The target was a UPF0033 domain-containing protein, with the sequence: MTNPAEKPMNNHSGGTPSEDTSLDLSGVVCPINFVKTKLKLESLSSGQILRVVLDKGEPLRNVPRSIRQEGHAILYAEEHGEQGWLWIRKK

The starting binder was a nanobody (VHH) of 116 residues: QLQLVESGGGLVQAGGSLRLSCTASGSAYAMGWFRQGPGKEREFVANINLDDGSTIYADSVKGRFTISRDNAKNTLYLQMNSLKSEDTAVYYCAAFTGIALPNVVWGKGTRVTVSS

The two are predicted to dock like this:
């Protein structure tokens, strides 16, 4: 039974960034996943946001490092089962 | 640093064959081929892991293209058979360095034109 008179207080402004485009790399191994991410970002304009889906493990450890080193920003990340979702802002 | 030199591109009729070569000046843990057709984004074609020899192909080229490597010559090959007009592209050799901090080195590309 829910109590409709008692509203939950939600003070944190949580929200995933609004992506301009998405790239699903589930099942794609390194280094192919890295290159596909890099090439997709190169097709975007500065400030645009890409959401990329990567498998947990090596992809999720290694691809973000290279993305940051190239000057892009990781705005947000979520875990979804065996995968991680990253929101990347093109430098 | 690592340099890649491609060769073997050219004009070929549909149904024909062509072999691309890429000579590397240094070490990588994997090498592959990407291509960029007119008005298209650069896309994956094939990759070979240089430690265990395992290969991966894009679905569009499976059964027609074969990637291979001559370790003694530090040279990567792409044998392209049964060529189609949609295979027309600039083909880029890629070498992958750094496992924990992935990095890619590109060749200048070699043009393949498939005429009908």
């Amino acid at each position: 039974m829910t109590n409709p008179a008692e509203k939950p207080m939600n003070n944190h402004s949580g929200g995933t960034p609004s992506e301009d485009t998405s790239l699903d790399l589930s099942g794609v191994v390194c280094p192919i996943n890295f290159v596909k991410t890099k090439l997709k970002l190169e097709s975007l304009s500065s400030g645009q946001i890409l959401r990329v889906v990567l498998d947990k493990g090596e992809p999720l450890r290694n691809v973000p490092r290279s993305i940051r080193q190239e000057g892009h920003a990781i705005l947000y990340a979520e875990e979804h089962g065996e995968q991680g979702w990253l929101w990347i802002r093109k430098k | 640093q690592l340099q890649l030199v491609e060769s073997g591109g050219g004009l070929v009729q549909a149904g024909g064959s062509l072999r691309l070569s890429c000579t590397a000046s240094g070490s990588a843990y994997a090498m592959g081929w990407f291509r960029q057709g007119p008005g298209k984004e650069r896309e994956f074609v094939a990759n070979i892991n240089l430690d265990d020899g395992s290969t991966i192909y894009a679905d569009s080229v499976k059964g027609r293209f074969t990637i291979s490597r001559d370790n003694a010559k530090n040279t990567l090959y792409l044998q392209m058979n049964s060529l189609k007009s949609e295979d027309t592209a600039v083909y880029y050799c890629a070498a992958f360095t750094g496992i924990a901090l992935p990095n890619v080195v590109w060749g200048k590309g070699t043009r393949v034109t498939v005429s009908s």

The site was largely helical. One side was a mostly hydrophobic patch, running from the target's loop residue Pro31 through Ile32, Phe34, Val35, Lys38 and Leu39. It was covered by the binder's Tyr29, Phe34, Arg42, Phe44, Asn47, Ile56, Phe96, Val104 and Trp106. The other side was a polar helical face, where the target's Asn62, Arg65, Ser66 and Gln69 met residues 99 to 102 of the binder's third complementarity-determining loop (CDR3).

Residues are numbered sequentially along each chain, not by an antibody scheme. All structures and binding outcomes described here were computed, and none was measured.

## Round 1: positions 100 and 101

The binder's alanine 100 was changed to glutamate and leucine 101 to alanine. Ala100 had made a backbone hydrogen bond to the target's Arg65, and Leu101 had rested against Arg65 and Gln69. The mutations were expected to raise affinity, and both were carried forward. Glu100 kept the backbone bond and added a salt bridge to Arg65, while Ala101 touched only Arg65. Either the charge pairing or the reduced bulk could have helped.

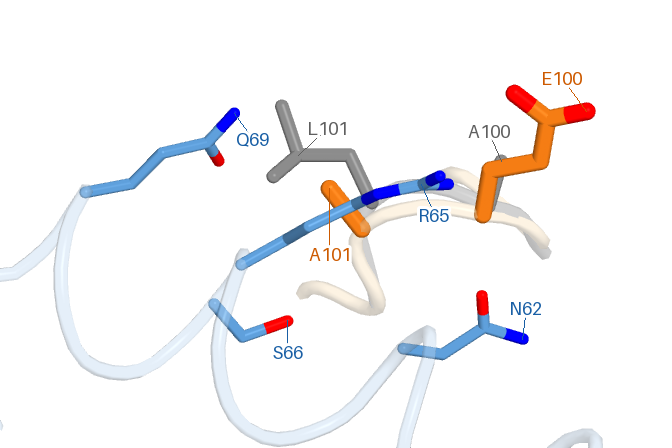
Alanine 100 to glutamate and leucine 101 to alanine near the target's Arg65 and Gln69, with old side chains gray, new ones orange and target residues blue. In every panel, a dashed line is a polar contact in that particular model; the discussion ignores those that don't recur across predictions.

## Round 2: positions 96 and 103

Phenylalanine 96, which lay against the target's Pro31 and Val35, was changed to isoleucine, and asparagine 103, which grazed the target's Phe34, to arginine. Predicted affinity turned out lower, and neither was kept. Ile96 reached Pro31 alone, Arg103 only brushed Phe34 and Gln69, and the binder's Glu100 lost its backbone bond. Poorer coverage of the hydrophobic patch was a plausible cause, although this round did not separate the mutations.

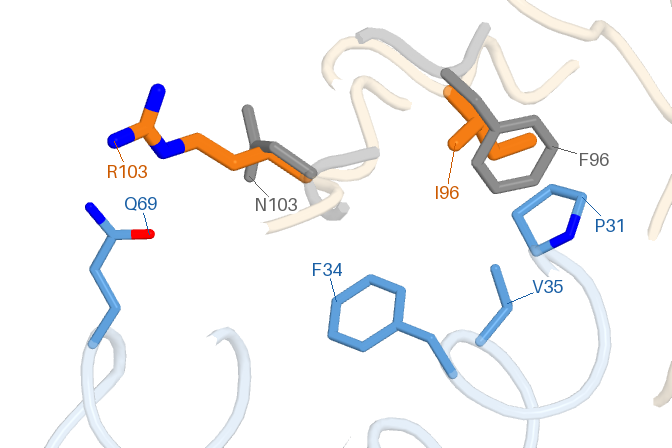
Phenylalanine 96 to isoleucine and asparagine 103 to arginine, with the target's Pro31, Phe34, Val35 and Gln69.

## Round 3: position 29

Tyrosine 29, in contact with the target's Pro31, was changed to phenylalanine. Against the best design so far, the variant roughly tied on modelled affinity and was not adopted. Phe29 still met Pro31, suggesting that the hydroxyl contributed little.

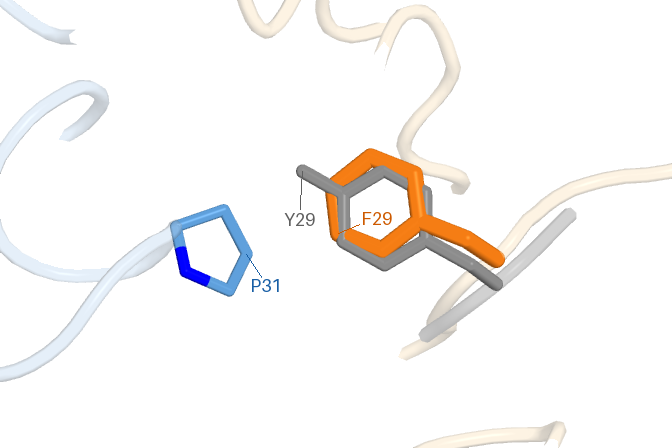
Tyrosine 29 to phenylalanine, beside the target's Pro31.

## Round 4: positions 103 and 104

Asparagine 103 was changed to glutamate and valine 104 to leucine. Asn103 had skimmed the target's Phe34, whereas Val104 had sat against its Phe34, Val35 and Lys38. Carrying both, the binder was predicted to attach far less firmly, and the pair was dropped. No reliable bound arrangement emerged, so contacts could not show whether the charge or the added bulk was responsible.

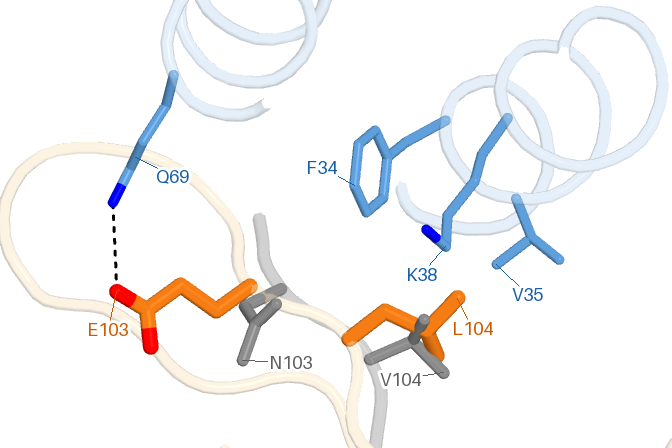
Asparagine 103 to glutamate and valine 104 to leucine, with the target's Phe34, Val35, Lys38 and Gln69.

## Round 5: positions 101 and 103

Alanine 101, lying on the target's Arg65, and asparagine 103, at the edge of its Phe34, were both changed to glycine. So mutated, the binder was expected to bind far less strongly and was set aside. Its placement on the target was uncertain. Glycine frees the backbone, which may have made CDR3 costlier to hold in its binding shape.

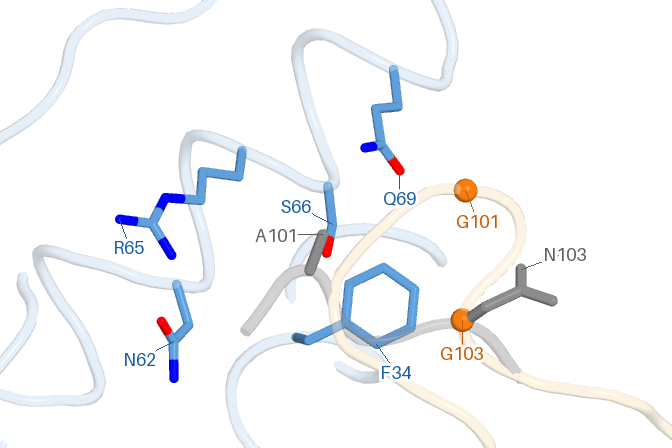
Alanine 101 and asparagine 103 to glycine, laid onto the earlier design's pose near the target's Phe34, Arg65 and Gln69.

## Round 6: positions 101 and 102

Alanine 101 was changed to asparagine and proline 102 to histidine. Ala101 had touched the target's Arg65, while Pro102 had met its Phe34 and Asn62 and made a backbone hydrogen bond to Ser66. The mutations were expected to lower affinity and were not retained. His102 kept those contacts and added the target's Cys30 and Pro31, but Asn101 made only glancing contact, and the binder's Ile99 lost its backbone bond to Asn62. The wider reach may not have repaid the loss of proline's rigidity.

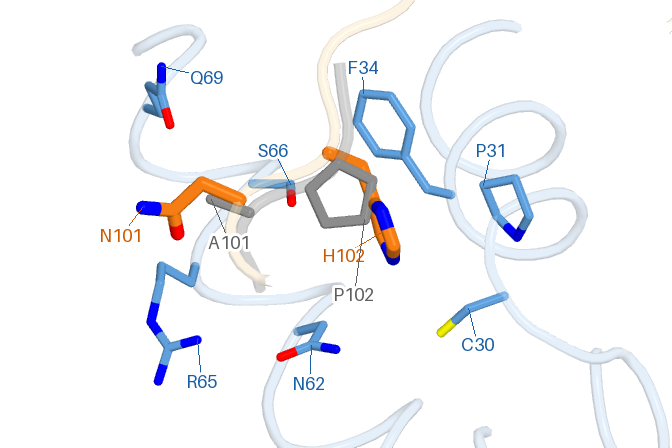
Alanine 101 to asparagine and proline 102 to histidine, with the target's Pro31, Phe34, Asn62, Arg65 and Ser66.

## Round 7: position 103

Asparagine 103, with its faint contact to the target's Phe34, was changed to arginine alone. Computed affinity turned out much higher, making this the best design so far. Arg103 hydrogen-bonded to the target's Gln69, as did the backbone of the binder's Ala101, and Pro102 exchanged contact with the target's Asn62 for Pro31. The long hydrogen-bond donor probably helped seat the loop on the polar helix. This also pointed to Ile96 as the liability in round 2.

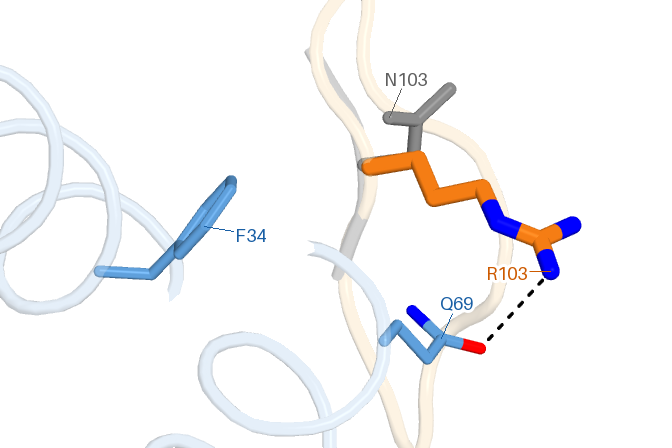
Asparagine 103 to arginine, with the target's Phe34 and Gln69.

## Round 8: position 104

Valine 104, now resting on the target's Phe34 and Lys38, was changed to alanine. Against the best design so far, the variant lost heavily on predicted affinity, so valine stayed. Ala104 scarcely reached Phe34, and the backbone bonds from binder residues 100 and 101 to the target's Arg65 and Gln69 disappeared. Valine's hydrophobic bulk seemed to support the neighbouring loop.

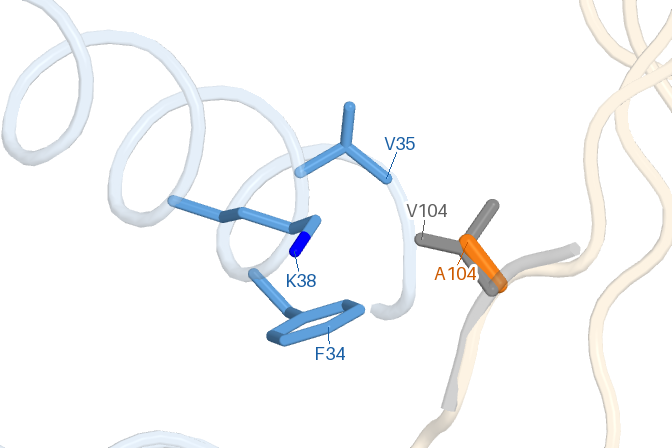
Valine 104 to alanine, with the target's Phe34, Val35 and Lys38.

## Round 9: position 29

Tyrosine 29, by now only brushing the target's Pro31, was changed to isoleucine. With this mutation, the binder was modelled as attaching much less firmly, and tyrosine was retained. Ile29 made no consistent target contact, the binder's Glu100 and Ala101 lost their backbone bonds, and Pro102 left the target's Phe34. Tyrosine's light contact hardly explained so large an effect. Since phenylalanine had been tolerated, an aromatic ring here may have braced the binder's own loops.

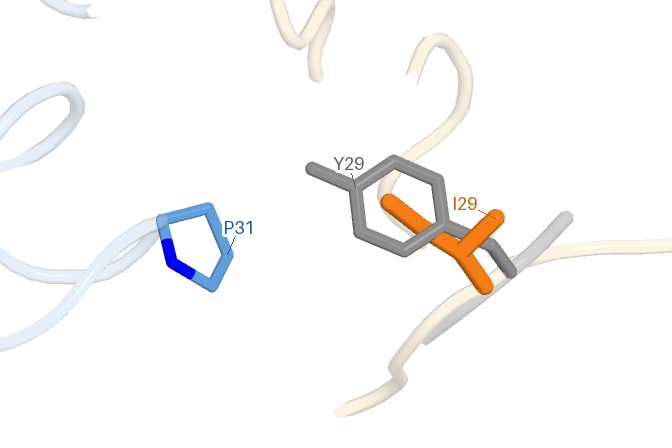
Tyrosine 29 to isoleucine, beside the target's Pro31.

## Round 10: position 96

Phenylalanine 96, covering the target's Pro31 and Val35, was changed to valine. The resulting binder was predicted to bind far less strongly and was discarded. It could not be placed on the target with confidence. As with isoleucine earlier, a smaller branched side chain probably failed to fill the space of the ring.

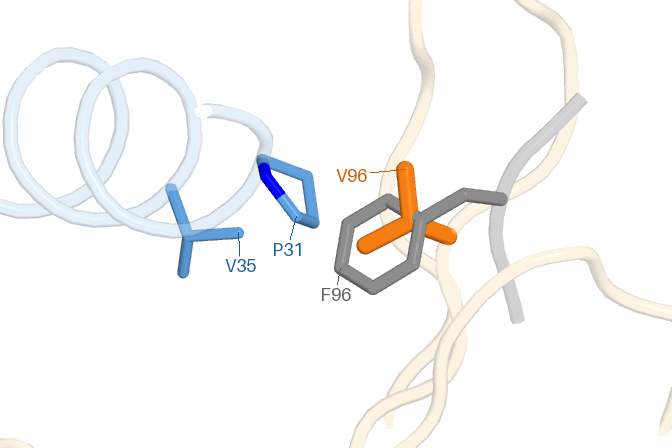
Phenylalanine 96 to valine, with the target's Pro31 and Val35.

## Round 11: positions 100 and 101

Glutamate 100 was changed to tyrosine and alanine 101 to leucine. Glu100 had held the target's Arg65 by a salt bridge and a backbone bond, while Ala101 had touched Arg65 and bonded to Gln69. The mutations were expected to lower affinity sharply and were rejected. Tyr100 kept only the backbone bond. Leu101 spread over the target's Arg65, Ser66 and Gln69, but neither it nor the binder's Arg103 hydrogen-bonded to Gln69. Crowding, the lost charge pair, or both may have been to blame.

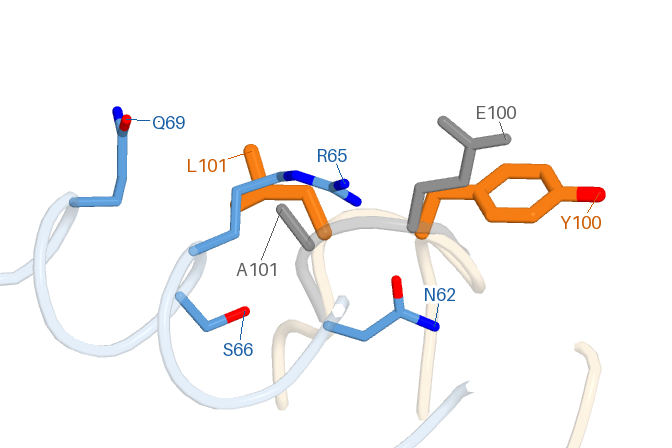
Glutamate 100 to tyrosine and alanine 101 to leucine, with the target's Arg65, Ser66 and Gln69.

## Round 12: position 101

Alanine 101, which touched the target's Arg65 and bonded through its backbone to Gln69, was changed to phenylalanine. Modelled affinity came out far lower, and alanine stayed. Phe101 lay against both residues, but the hydrogen bonds to Gln69 from its backbone and from the binder's Arg103 were gone. This single mutation suggested that bulk at 101 was enough to displace more valuable polar contacts.

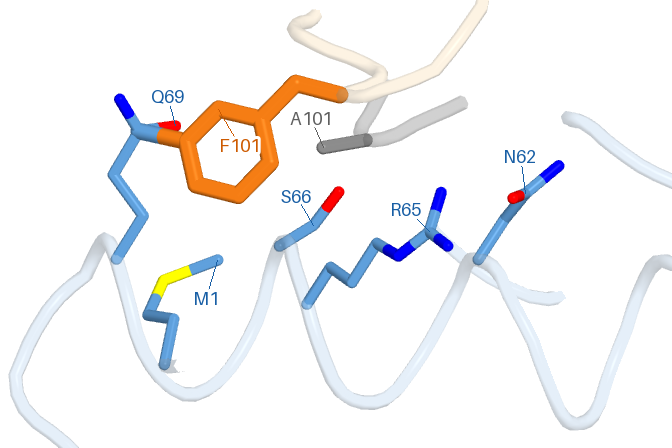
Alanine 101 to phenylalanine, with the target's Asn62, Arg65, Ser66 and Gln69.

## Round 13: position 104

Valine 104, seated on the target's Phe34 and Lys38, was changed to glutamine. The variant lost to the best design so far by a wide margin in predicted affinity and was dropped. No dependable complex was obtained. A longer, polar side chain presumably suited neither the aromatic ring nor the aliphatic stem of the lysine.

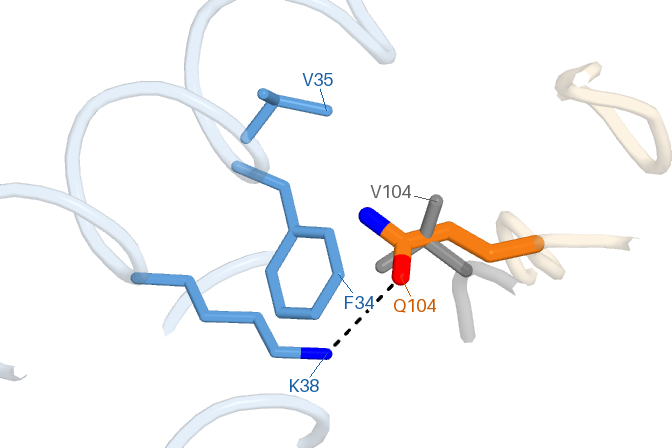
Valine 104 to glutamine, with the target's Phe34, Val35 and Lys38.

## Round 14: position 104

Valine 104 was next changed to leucine, at the same contact with the target's Phe34 and Lys38. Carrying leucine, the binder was expected to attach far less firmly, and valine was kept. Leu104 touched both residues, yet the binder's Glu100, Ala101 and Arg103 lost their hydrogen bonds to the target's Arg65 and Gln69. The longer side chain apparently fitted only by shifting the loop, which may also have contributed in round 4.

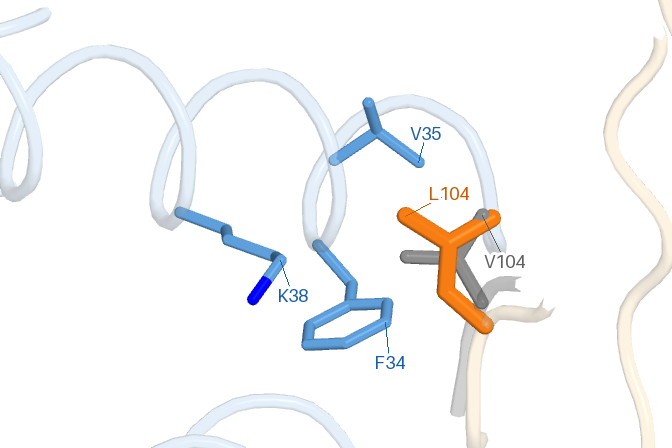
Valine 104 to leucine, with the target's Phe34, Val35 and Lys38.

## Round 15: positions 99 and 104

Isoleucine 99, whose backbone bonded to the target's Asn62, was changed to threonine, and valine 104, on the target's Phe34 and Lys38, to leucine. Altered in this way, the binder was predicted to bind much less strongly, and neither mutation was kept. Leu104 additionally reached the target's Val35, but Thr99 had no stable contact and the binder's Pro102 left the target's Pro31. Leucine alone had already been costly, so the effect of threonine remained unclear.

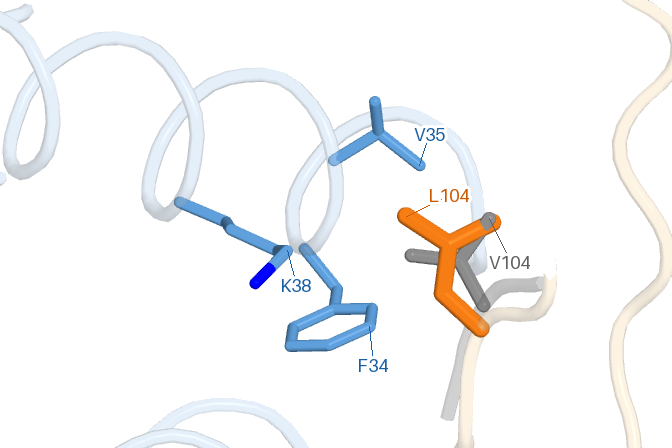
The valine 104 to leucine mutation of this pair, with the target's Phe34, Val35 and Lys38.

## Round 16: positions 56 and 96

Isoleucine 56, against the target's Ile32, was changed to threonine, and phenylalanine 96, against its Pro31 and Val35, to serine. Together they were expected to reduce affinity greatly and were discarded. No convincing binding geometry was found. Both placed smaller, polar side chains opposite hydrophobic surface, a likely penalty that could not be apportioned between them.

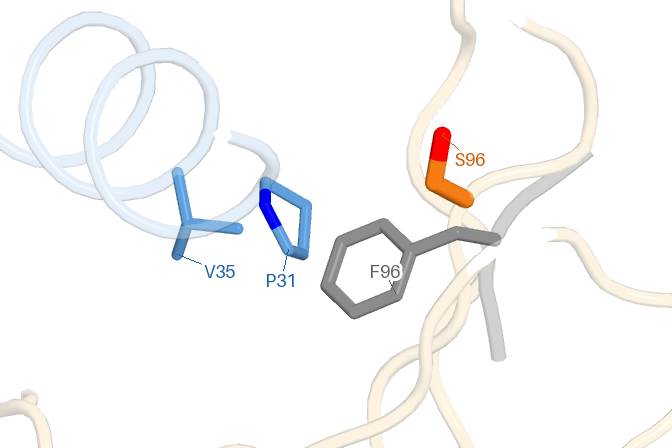
The phenylalanine 96 to serine mutation of this pair, with the target's Pro31 and Val35.

## Round 17: positions 103 and 104

Arginine 103, hydrogen-bonded to the target's Gln69, was changed to leucine, and valine 104, on its Phe34 and Lys38, to isoleucine. Predicted affinity proved far lower, and the pair was rejected. The complex was too uncertain for contacts to be assigned. Leucine's side chain could not donate a hydrogen bond, and isoleucine enlarged a seemingly size-sensitive position, so either may have contributed.

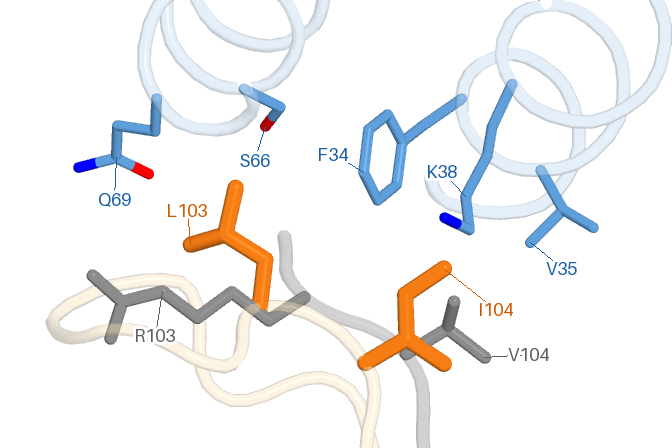
Arginine 103 to leucine and valine 104 to isoleucine, with the target's Phe34, Lys38 and Gln69.

## Round 18: positions 102 and 103

Proline 102 and arginine 103 were both changed to methionine. Pro102 had touched the target's Pro31 and Phe34 and bonded to Ser66, while Arg103 had bonded to Gln69. Against the best design so far, the variant lost badly on computed affinity and was set aside. Met102 also reached the target's Cys30, Asn62 and Val63, but Met103 merely grazed Phe34. The hydrogen bonds to Asn62 and Gln69 and the salt bridge to Arg65 were lost. Broader packing again appeared a poor exchange for polar contacts.

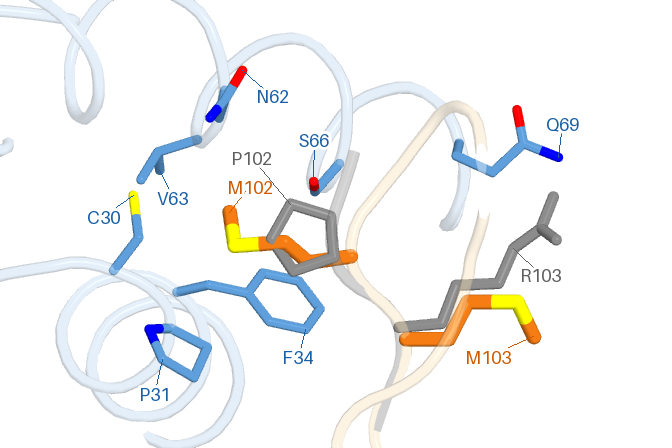
Proline 102 and arginine 103 to methionine, with the target's Cys30, Pro31, Phe34, Val63 and Gln69.

## Round 19: positions 47 and 100

Asparagine 47, touching the target's Ile32, was changed to tyrosine, and glutamate 100, salt-bridged and backbone-bonded to its Arg65, to serine. Carrying both, the binder was predicted to attach more firmly, and they were kept. Tyr47 covered the target's Pro31 as well as Ile32. Ser100 preserved the backbone bond without the salt bridge, and the binder's Pro102 lost contact with the target's Phe34. Aromatic coverage of the hydrophobic patch may have supplied the gain, but neither mutation was tested alone.

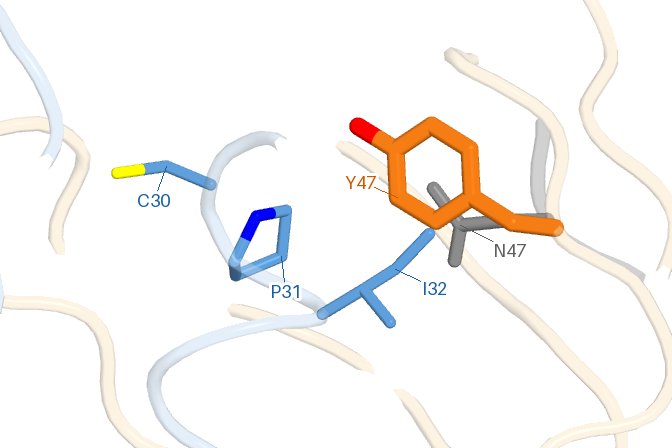
The asparagine 47 to tyrosine mutation of this pair, with the target's Cys30, Pro31 and Ile32.

## The final design and the preferences of the target

The round 19 variant was the best of the series: QLQLVESGGGLVQAGGSLRLSCTASGSAYAMGWFRQGPGKEREFVAYINLDDGSTIYADSVKGRFTISRDNAKNTLYLQMNSLKSEDTAVYYCAAFTGISAPRVVWGKGTRVTVSS

It differed from the start by Tyr47, Ser100, Ala101 and Arg103. Its predicted binding was far better, and its interface was modelled with confidence.

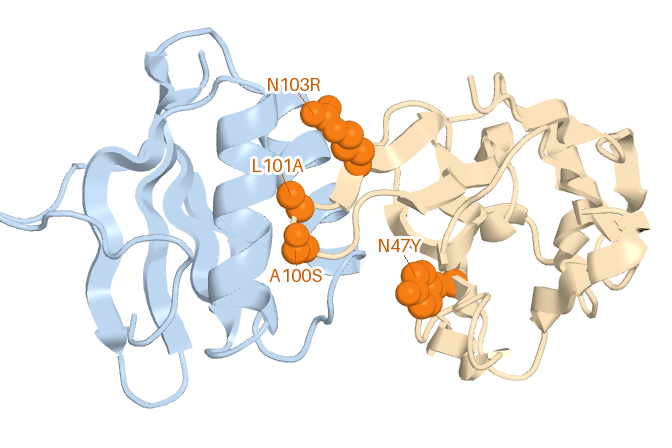
The final complex, with the target pale blue, the binder pale orange and the side chains that differ from the start as orange spheres.

The predictions favored broad, mostly aromatic or aliphatic coverage of the target's Pro31, Ile32, Val35 and Leu39, supplied by the binder's Phe34, Arg42, Phe44, Tyr47, Ile56, Phe96 and Trp106. Every variant with a smaller residue at 96 fared worse. At 104, facing the target's Phe34, Val35 and Lys38, valine was preferred to smaller, larger and polar alternatives. Binder position 29 favored an aromatic ring despite making little direct contact.

Along the polar helix, the predictions favored backbone hydrogen bonds from binder residues 100 to 102 to the target's Arg65, Ser66 and Gln69, with alanine at 101 and proline at 102. A salt bridge from 100 was dispensable, at least alongside Tyr47. Arginine was preferred at 103, although its bond to Gln69 was not among the final model's clear contacts. The changes to avoid were bulk at 101, paired glycines in CDR3, small polar residues over the hydrophobic patch, and extra packing gained at the expense of the loop's hydrogen bonds.